Side-chain replacements in a minibinder against steroid delta-isomerase

The target is steroid delta-isomerase from Mycobacteriaceae: MTDTPDLTATITETVSRYLHLIATGTADQILELFAEDASVEDPVGTAPRVGSTEIREFFASLGALERTTTLQSLRVCGQEAAFQFRIAFDAGDGPLHLEPIDIMTFDVDGKITSVRSFFSASDIKAAE

The starting binder has 94 residues: HLTPDEEARIAREDALKRIDSLFDEIDQRFRLWIDDPDFLERSLREAEELKAEARRIIRELPNDADLIRRTMNELLPAGWRLWNRVIRDMNASQ

Predicted starting complex, target first:
Amino acid sequence: MTDTPDLTATITETVSRYLHLIATGTADQILELFAEDASVEDPVGTAPRVGSTEIREFFASLGALERTTTLQSLRVCGQEAAFQFRIAFDAGDGPLHLEPIDIMTFDVDGKITSVRSFFSASDIKAAE
Amino acid sequence: HLTPDEEARIAREDALKRIDSLFDEIDQRFRLWIDDPDFLERSLREAEELKAEARRIIRELPNDADLIRRTMNELLPAGWRLWNRVIRDMNASQ
Repeated sequence: MTDTPDLTATITETVSRYLHLIATGTADQILELFAEDASVEDPVGTAPRVGSTEIREFFASLGALERTTTLQSLRVCGQEAAFQFRIAFDAGDGPLHLEPIDIMTFDVDGKITSVRSFFSASDIKAAE
Repeated sequence: HLTPDEEARIAREDALKRIDSLFDEIDQRFRLWIDDPDFLERSLREAEELKAEARRIIRELPNDADLIRRTMNELLPAGWRLWNRVIRDMNASQ
């Protein structure tokens, strides 16, 4: 039998899977990473989406846009992670990208309990 | 196991929810980022008009799940293009 994975490794895998699913997955797949009573504030300053129904609706609102994601940096401390990633998307009017900084908290099973994503309008860049 | 009518009902409910959620995100971001009250008011009004038209279109479609999904896929990007235009206008005025 293998040792129980440490929480740092589990959190690292969850962050990677979150970014992968943001690019290529469904809202239901993304929701599987979350604890039942989790919250998402994205961007910081908007009303948090709380609980599975609201979180699902938030991720479903992204629509069928072509997206790519790349993890740029990650720090895991205890049950918290801070990371920056690049996300690019195109709504049919040319590509845009941004590099949010996210703060996540996790429960003891490695499920996400909160997401706070830091970016503002001036962080959103067009390809020129 | 779903019948075609059940599939259409689910597709319509999902489309309306996605439209509502998208425009709620747009509304909150505009209120967070736009400092000029007149620009904010015009941007929010344009968003509300687009939301109402998108909802009307989805409500009036026949019970055809594929048609509903295709139409939703055409309507949701228009909301994001409105958002993109407002963001570009804000950033160009620096």

The site is built largely from target loops. The binder's helix 1 runs past target D42 to R49, a helical stretch around A60, and the segment from F119 to I124. Helix 3 shares that last segment and also meets target L62, L65 and the region from F89 to L96. All structures and outcomes here are computed, not measured in a laboratory. Each round makes replacements in the best design so far, the incumbent, and is judged against it.

1. Does the E25→K + R81→H variant still hold onto the target as well as before? Prediction: No, it holds on far less well. In the starting binder, E25 forms a salt bridge with target R49 and rests against F58, while R81 hydrogen-bonds to the backbone of target A91 and lies against A91 and D93. The variant cannot be placed reliably, so its contacts are unknown. A lysine facing an arginine could be repelled, but either replacement may contribute.

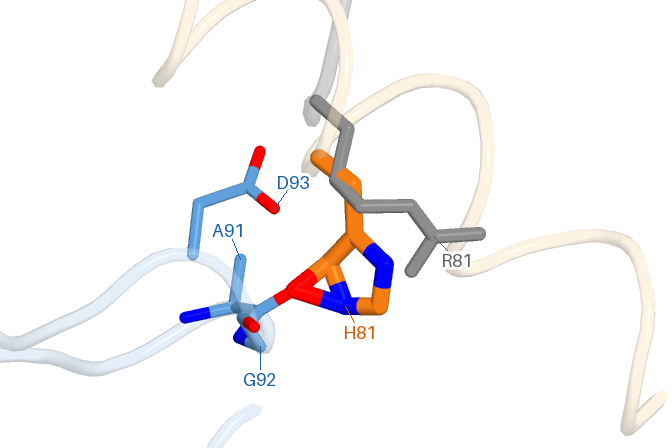
R81→H near target A91, G92 and D93, with the old side chain in gray, the new one in orange and target residues in blue. These views use one predicted model apiece and draw its polar contacts as dashes; some don't hold up in repeat predictions, and the text doesn't count them.

2. Were the binder to carry S21→T + E25→K, how would it fare? Prediction: Likely far worse than the incumbent. Binder S21 only grazes target R49, E57, F58 and S61, and again no trustworthy arrangement emerges for the variant. The replacement shared with round 1 is E25→K, which casts suspicion on a positive charge opposite target R49, although neither round isolates it.

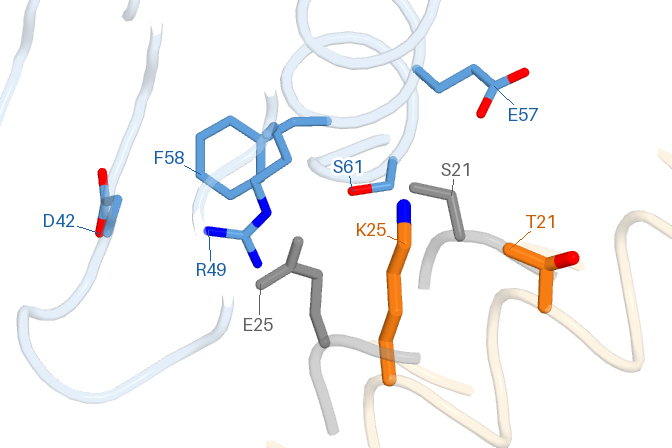
S21→T + E25→K among target D42, R49, E57, F58 and S61.

3. Does K17→R reduce the binder's affinity for the target? Prediction: No, affinity seems steady. On helix 1, lysine hardly reaches target E57, whereas arginine forms a salt bridge with it. Perhaps the pairing gains little over what both charges already get from water. The starting design remains the incumbent.

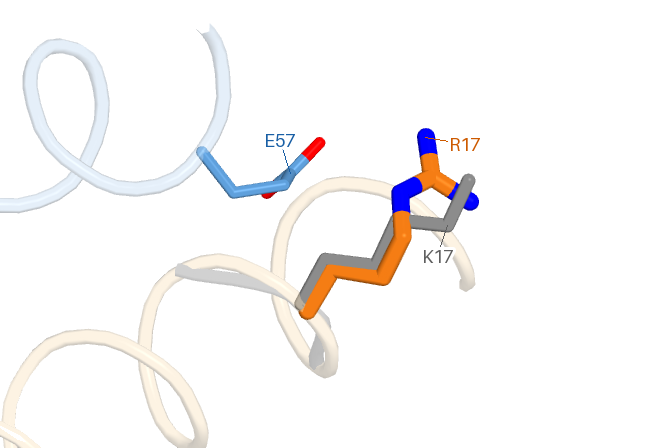
K17→R beside target E57.

4. Does the M90→V variant keep its hold on the target? Prediction: Yes, about as well as before. Methionine, near the end of helix 3, lies against target A121, and the shorter valine only brushes it. That contact appears to be worth little, and the replacement is not carried forward.

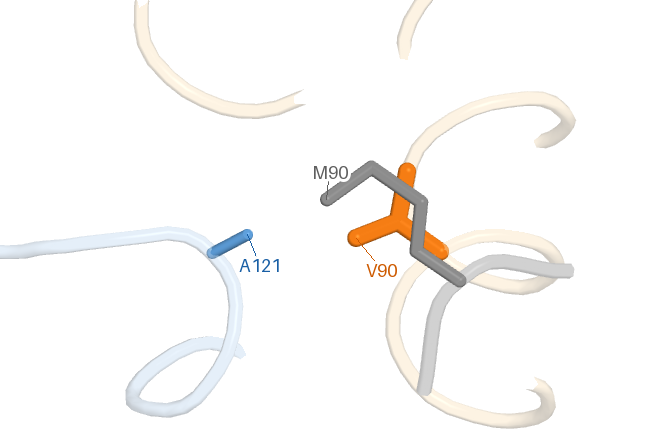
M90→V beside target A121.

5. How would a binder carrying E25→T + P77→R compare with the incumbent? Prediction: Likely better. T25 hydrogen-bonds to target R49 in place of the salt bridge, keeping a polar partner there. On helix 3, P77 scarcely meets target A91, but R77 lies against A64 and A91 and hydrogen-bonds to both backbones, as suits a long donor facing loop carbonyls. Elsewhere, binder D14 and R29 gain salt bridges to target R56 and D42 respectively, while binder R18 comes close to the similarly charged R56. The credit cannot be divided, and both replacements enter the new incumbent.

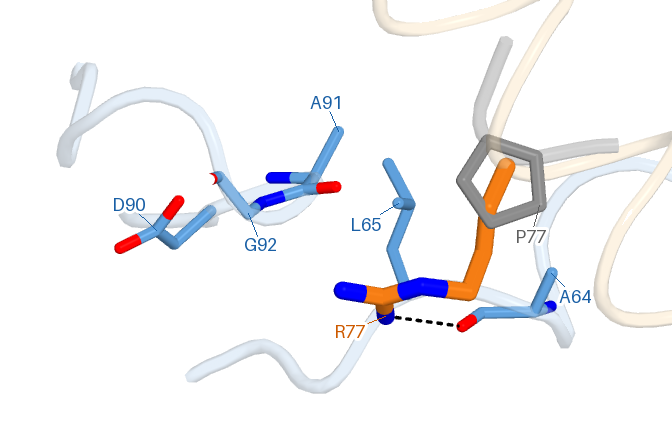
P77→R with target A64, L65, D90, A91 and G92.

6. Does W33→I lower affinity for the target? Prediction: Yes, affinity seems to fall sharply. The tryptophan on helix 1 spans target P43, F119, S120, A121 and I124, linking separate loops. Isoleucine keeps only A121, and binder W83 also loses touch with target F89. Hydrophobic character alone seems insufficient for a patch this broad.

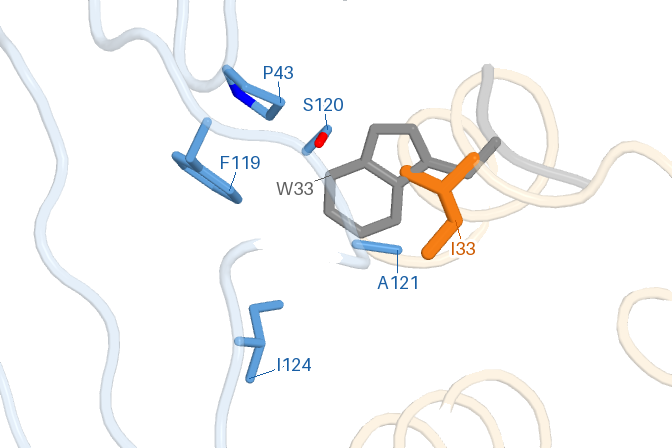
W33→I with target P43, F119, S120, A121 and I124.

7. Does the L22→P + Q28→M variant hold on as well as the incumbent? Prediction: No, it holds on less well. P22 makes fuller contact with target S61 than leucine does, but proline lacks the backbone NH that a helix relies on. M28 still lies against target T46 and A47, without glutamine's hydrogen bond to the A47 backbone. Binder S21 loses its hydrogen bonds to target R49, and binder D14 its bridge to R56. A disturbed helix 1, the missing polar contacts or both could be responsible.

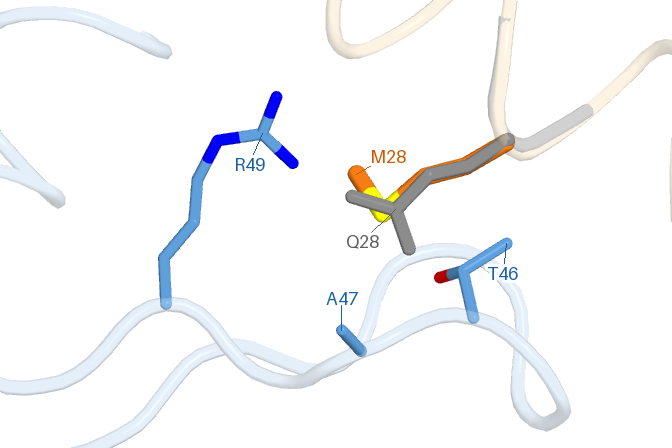
Q28→M beside target T46, A47 and R49.

8. Were the binder to carry W33→D + N84→W, how would it fare? Prediction: Likely far worse. D33 retains only target A121 from the tryptophan's patch and brings a charge to a mostly nonpolar surface. On helix 3, W84 keeps contact with target L96 and adds I124, but gives up asparagine's hydrogen bond to D93. Round 6 suggests that removing W33 could be enough to explain the drop, leaving the effect of W84 unresolved.

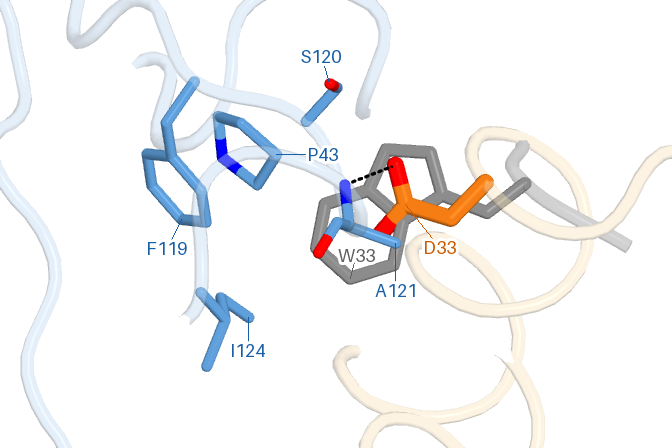
W33→D with target P43, F119, S120, A121 and I124.

9. Does W83→Y + M90→W reduce the binder's affinity? Prediction: No, affinity seems to increase. W83 rests on target F89 and I124, whereas Y83 only skims I124, and W90 touches target A121 more lightly than methionine does. Binder N84 also loses its hydrogen bond to target D93, and binder D14 approaches the similarly charged E57. These contacts do not explain the gain. Both helix 3 replacements pass into the new incumbent.

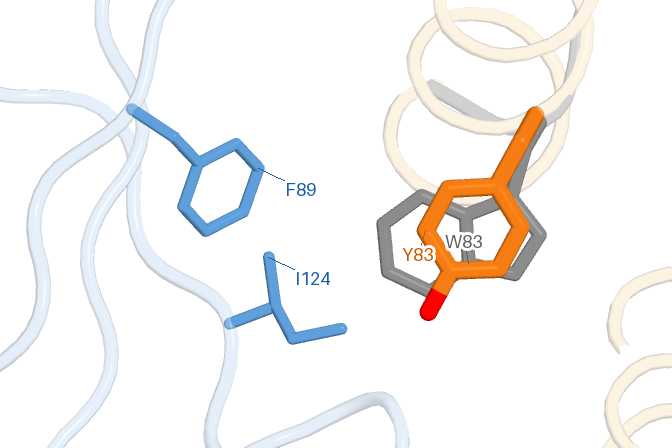
W83→Y near target F89 and I124.

10. Does the R29→L variant still hold onto the target as well as before? Prediction: No, it holds on far less well. From helix 1, R29 forms a salt bridge with target D42, hydrogen-bonds to its backbone and leans on P43. Leucine preserves only the P43 contact, and the bridge from binder D14 to target R56 also disappears. The arginine's charged, hydrogen-bonding tip is probably what this loop favors.

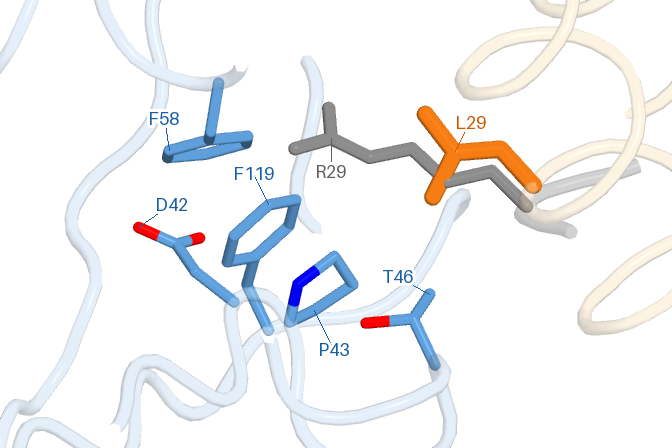
R29→L among target D42, P43, T46, F58 and F119.

11. How would R29→A + R81→M fare relative to the incumbent? Prediction: Likely worse. A29 gives up target D42 and P43 and just grazes T46. M81 stays against target A91 and D93 but cannot make arginine's hydrogen bond to the A91 backbone. Lost polar contacts plausibly account for the decline. Binder Y83 gains contact with target I124, though why this setback is milder than in round 10 is unclear.

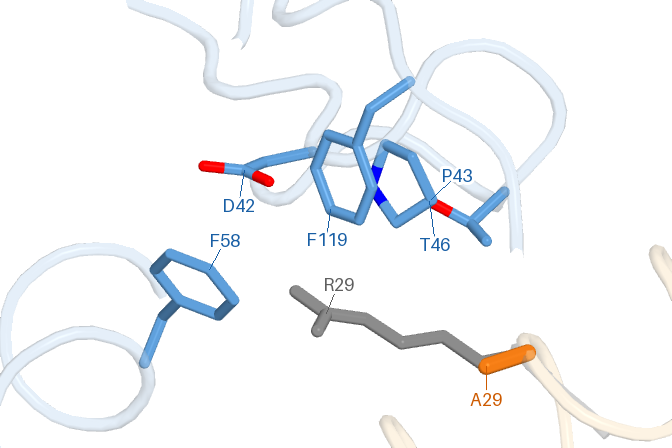
R29→A among target D42, P43, T46, F58 and F119.

12. Does W33→F + N91→L weaken affinity for the target? Prediction: Yes, affinity seems to decrease. Phenylalanine reaches the same target residues as tryptophan, with a smaller ring. At the end of helix 3, N91 hydrogen-bonds to the backbones of target A121 and I124, whereas leucine merely rests on I124. An aromatic ring may preserve much of the role of position 33, but the cost could come from either replacement.

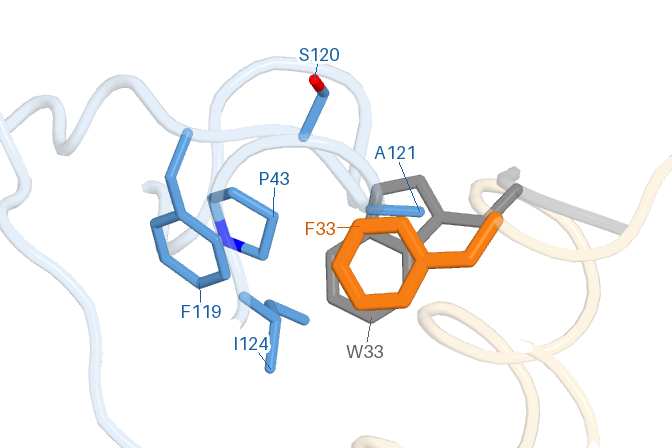
W33→F with target P43, F119, S120, A121 and I124.

13. Does the L32→F + L76→F variant hold on as firmly as the incumbent? Prediction: No, it holds on less well. F32 keeps leucine's contact with target G45 and adds T46, while position 76 on helix 3 shifts from target A64 to S61 and G63. Binder D14 loses its salt bridge to target R56. The bulkier rings may alter how the helices sit against these loops, offsetting the added contact.

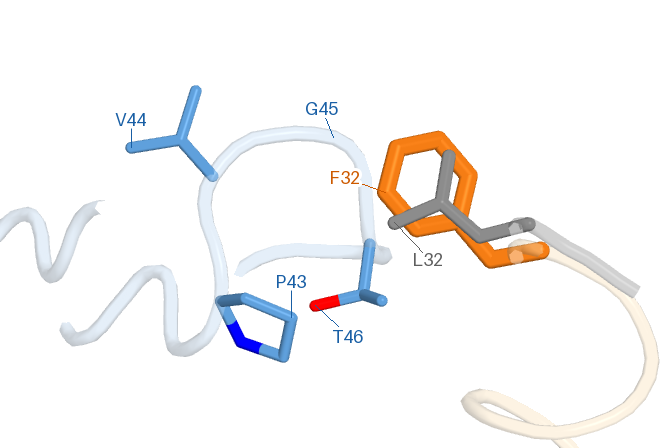
L32→F beside target P43, V44, G45 and T46.

14. Were the binder to carry R18→F, how would it fare? Prediction: Likely far better than the incumbent. R18, on helix 1, rests on target A60 but puts a positive charge near R56. Phenylalanine removes that charge, keeps A60 and also lies against E57. Binder N73 and L76 gain contact with target A64 and S61 respectively, though binder D24 loses a salt bridge to R49. Relief of repulsion and fuller coverage of the target helix are plausible reasons, and this variant becomes the incumbent.

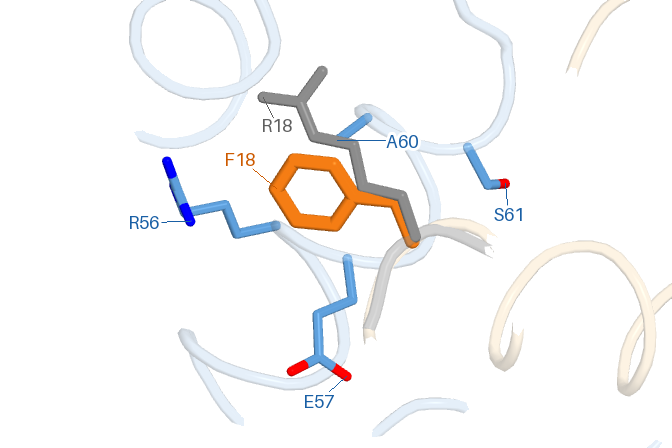
R18→F beside target R56, E57, A60 and S61.

15. Does R29→Y + W80→F reduce the binder's affinity? Prediction: Yes, affinity seems to drop steeply. Y29 keeps the hydrogen bond to the backbone of target D42 but cannot form the salt bridge. On helix 3, F80 still covers target L62 and L65 but lacks the ring NH that tryptophan offers to the S61 backbone. Binder W33 also slips off target P43. The result fits a need for charge at position 29, without excluding a cost at 80.

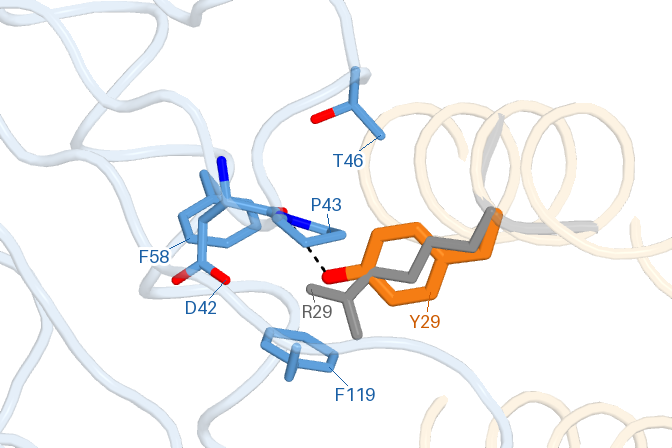
R29→Y among target D42, P43, T46, F58 and F119.

16. Does the W33→H + D35→T variant still hold on as well as before? Prediction: No, it holds on far less well. No dependable placement is found, so the new contacts cannot be read. Binder D35 sits in a loop without lasting target contact, while W33 covers the patch around target P43 and F119. The smaller, more polar histidine is the likelier cause, though it is not tested alone.

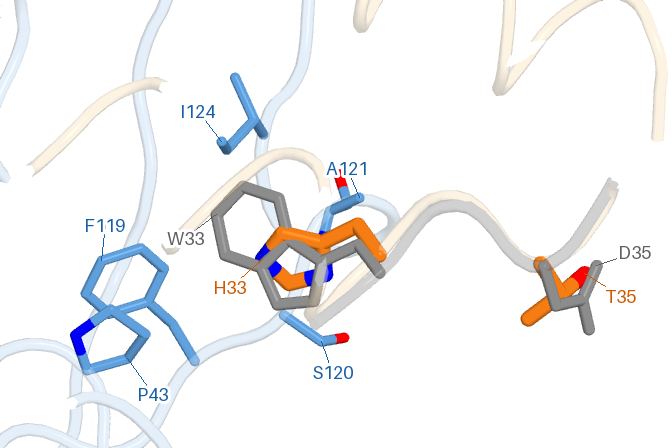
W33→H + D35→T, laid onto the earlier design's pose, with target P43, F119, S120, A121 and I124.

The best design overall comes from round 14 and carries R18→F + E25→T + P77→R + W83→Y + M90→W. It is predicted to bind far better than the start, with a confidently modelled interface.

Its sequence is: HLTPDEEARIAREDALKFIDSLFDTIDQRFRLWIDDPDFLERSLREAEELKAEARRIIRELPNDADLIRRTMNELLRAGWRLYNRVIRDWNASQ

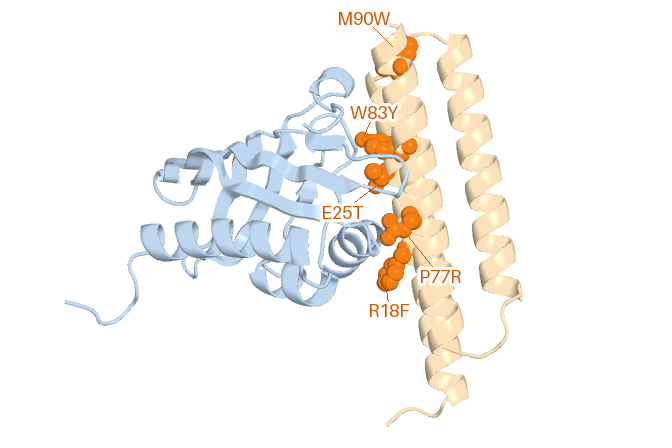
The whole final complex, with the target in pale blue, the binder in pale orange and side chains that differ from the start as orange spheres.

What, then, does this target want from a binder? On helix 1, the predictions most clearly favor tryptophan at 33 across target P43 and the F119 to I124 loop, arginine at 29 for both the charge and the backbone of target D42, and an uncharged ring, phenylalanine, at 18 against target E57 and A60. With less certainty, they favor hydrogen-bonding side chains at 21 and 25 for target R49, and at 28 for the A47 backbone.

On helix 3, the favored design offers hydrogen bonds to the target's backbone: R77 to A64, W80 to S61, R81 to A91, and N91 to A121 and I124. Binder R88 pairs with target D93 but is never varied. Y83 and W90 are favored as a pair for reasons the contacts leave open.

The predictions argue against shrinking position 33, removing the arginine at 29, and placing positive charge at 18 beside target R56. From paired replacements, they also caution against lysine at 25, proline within helix 1, and extra bulk at 32 and 76 together.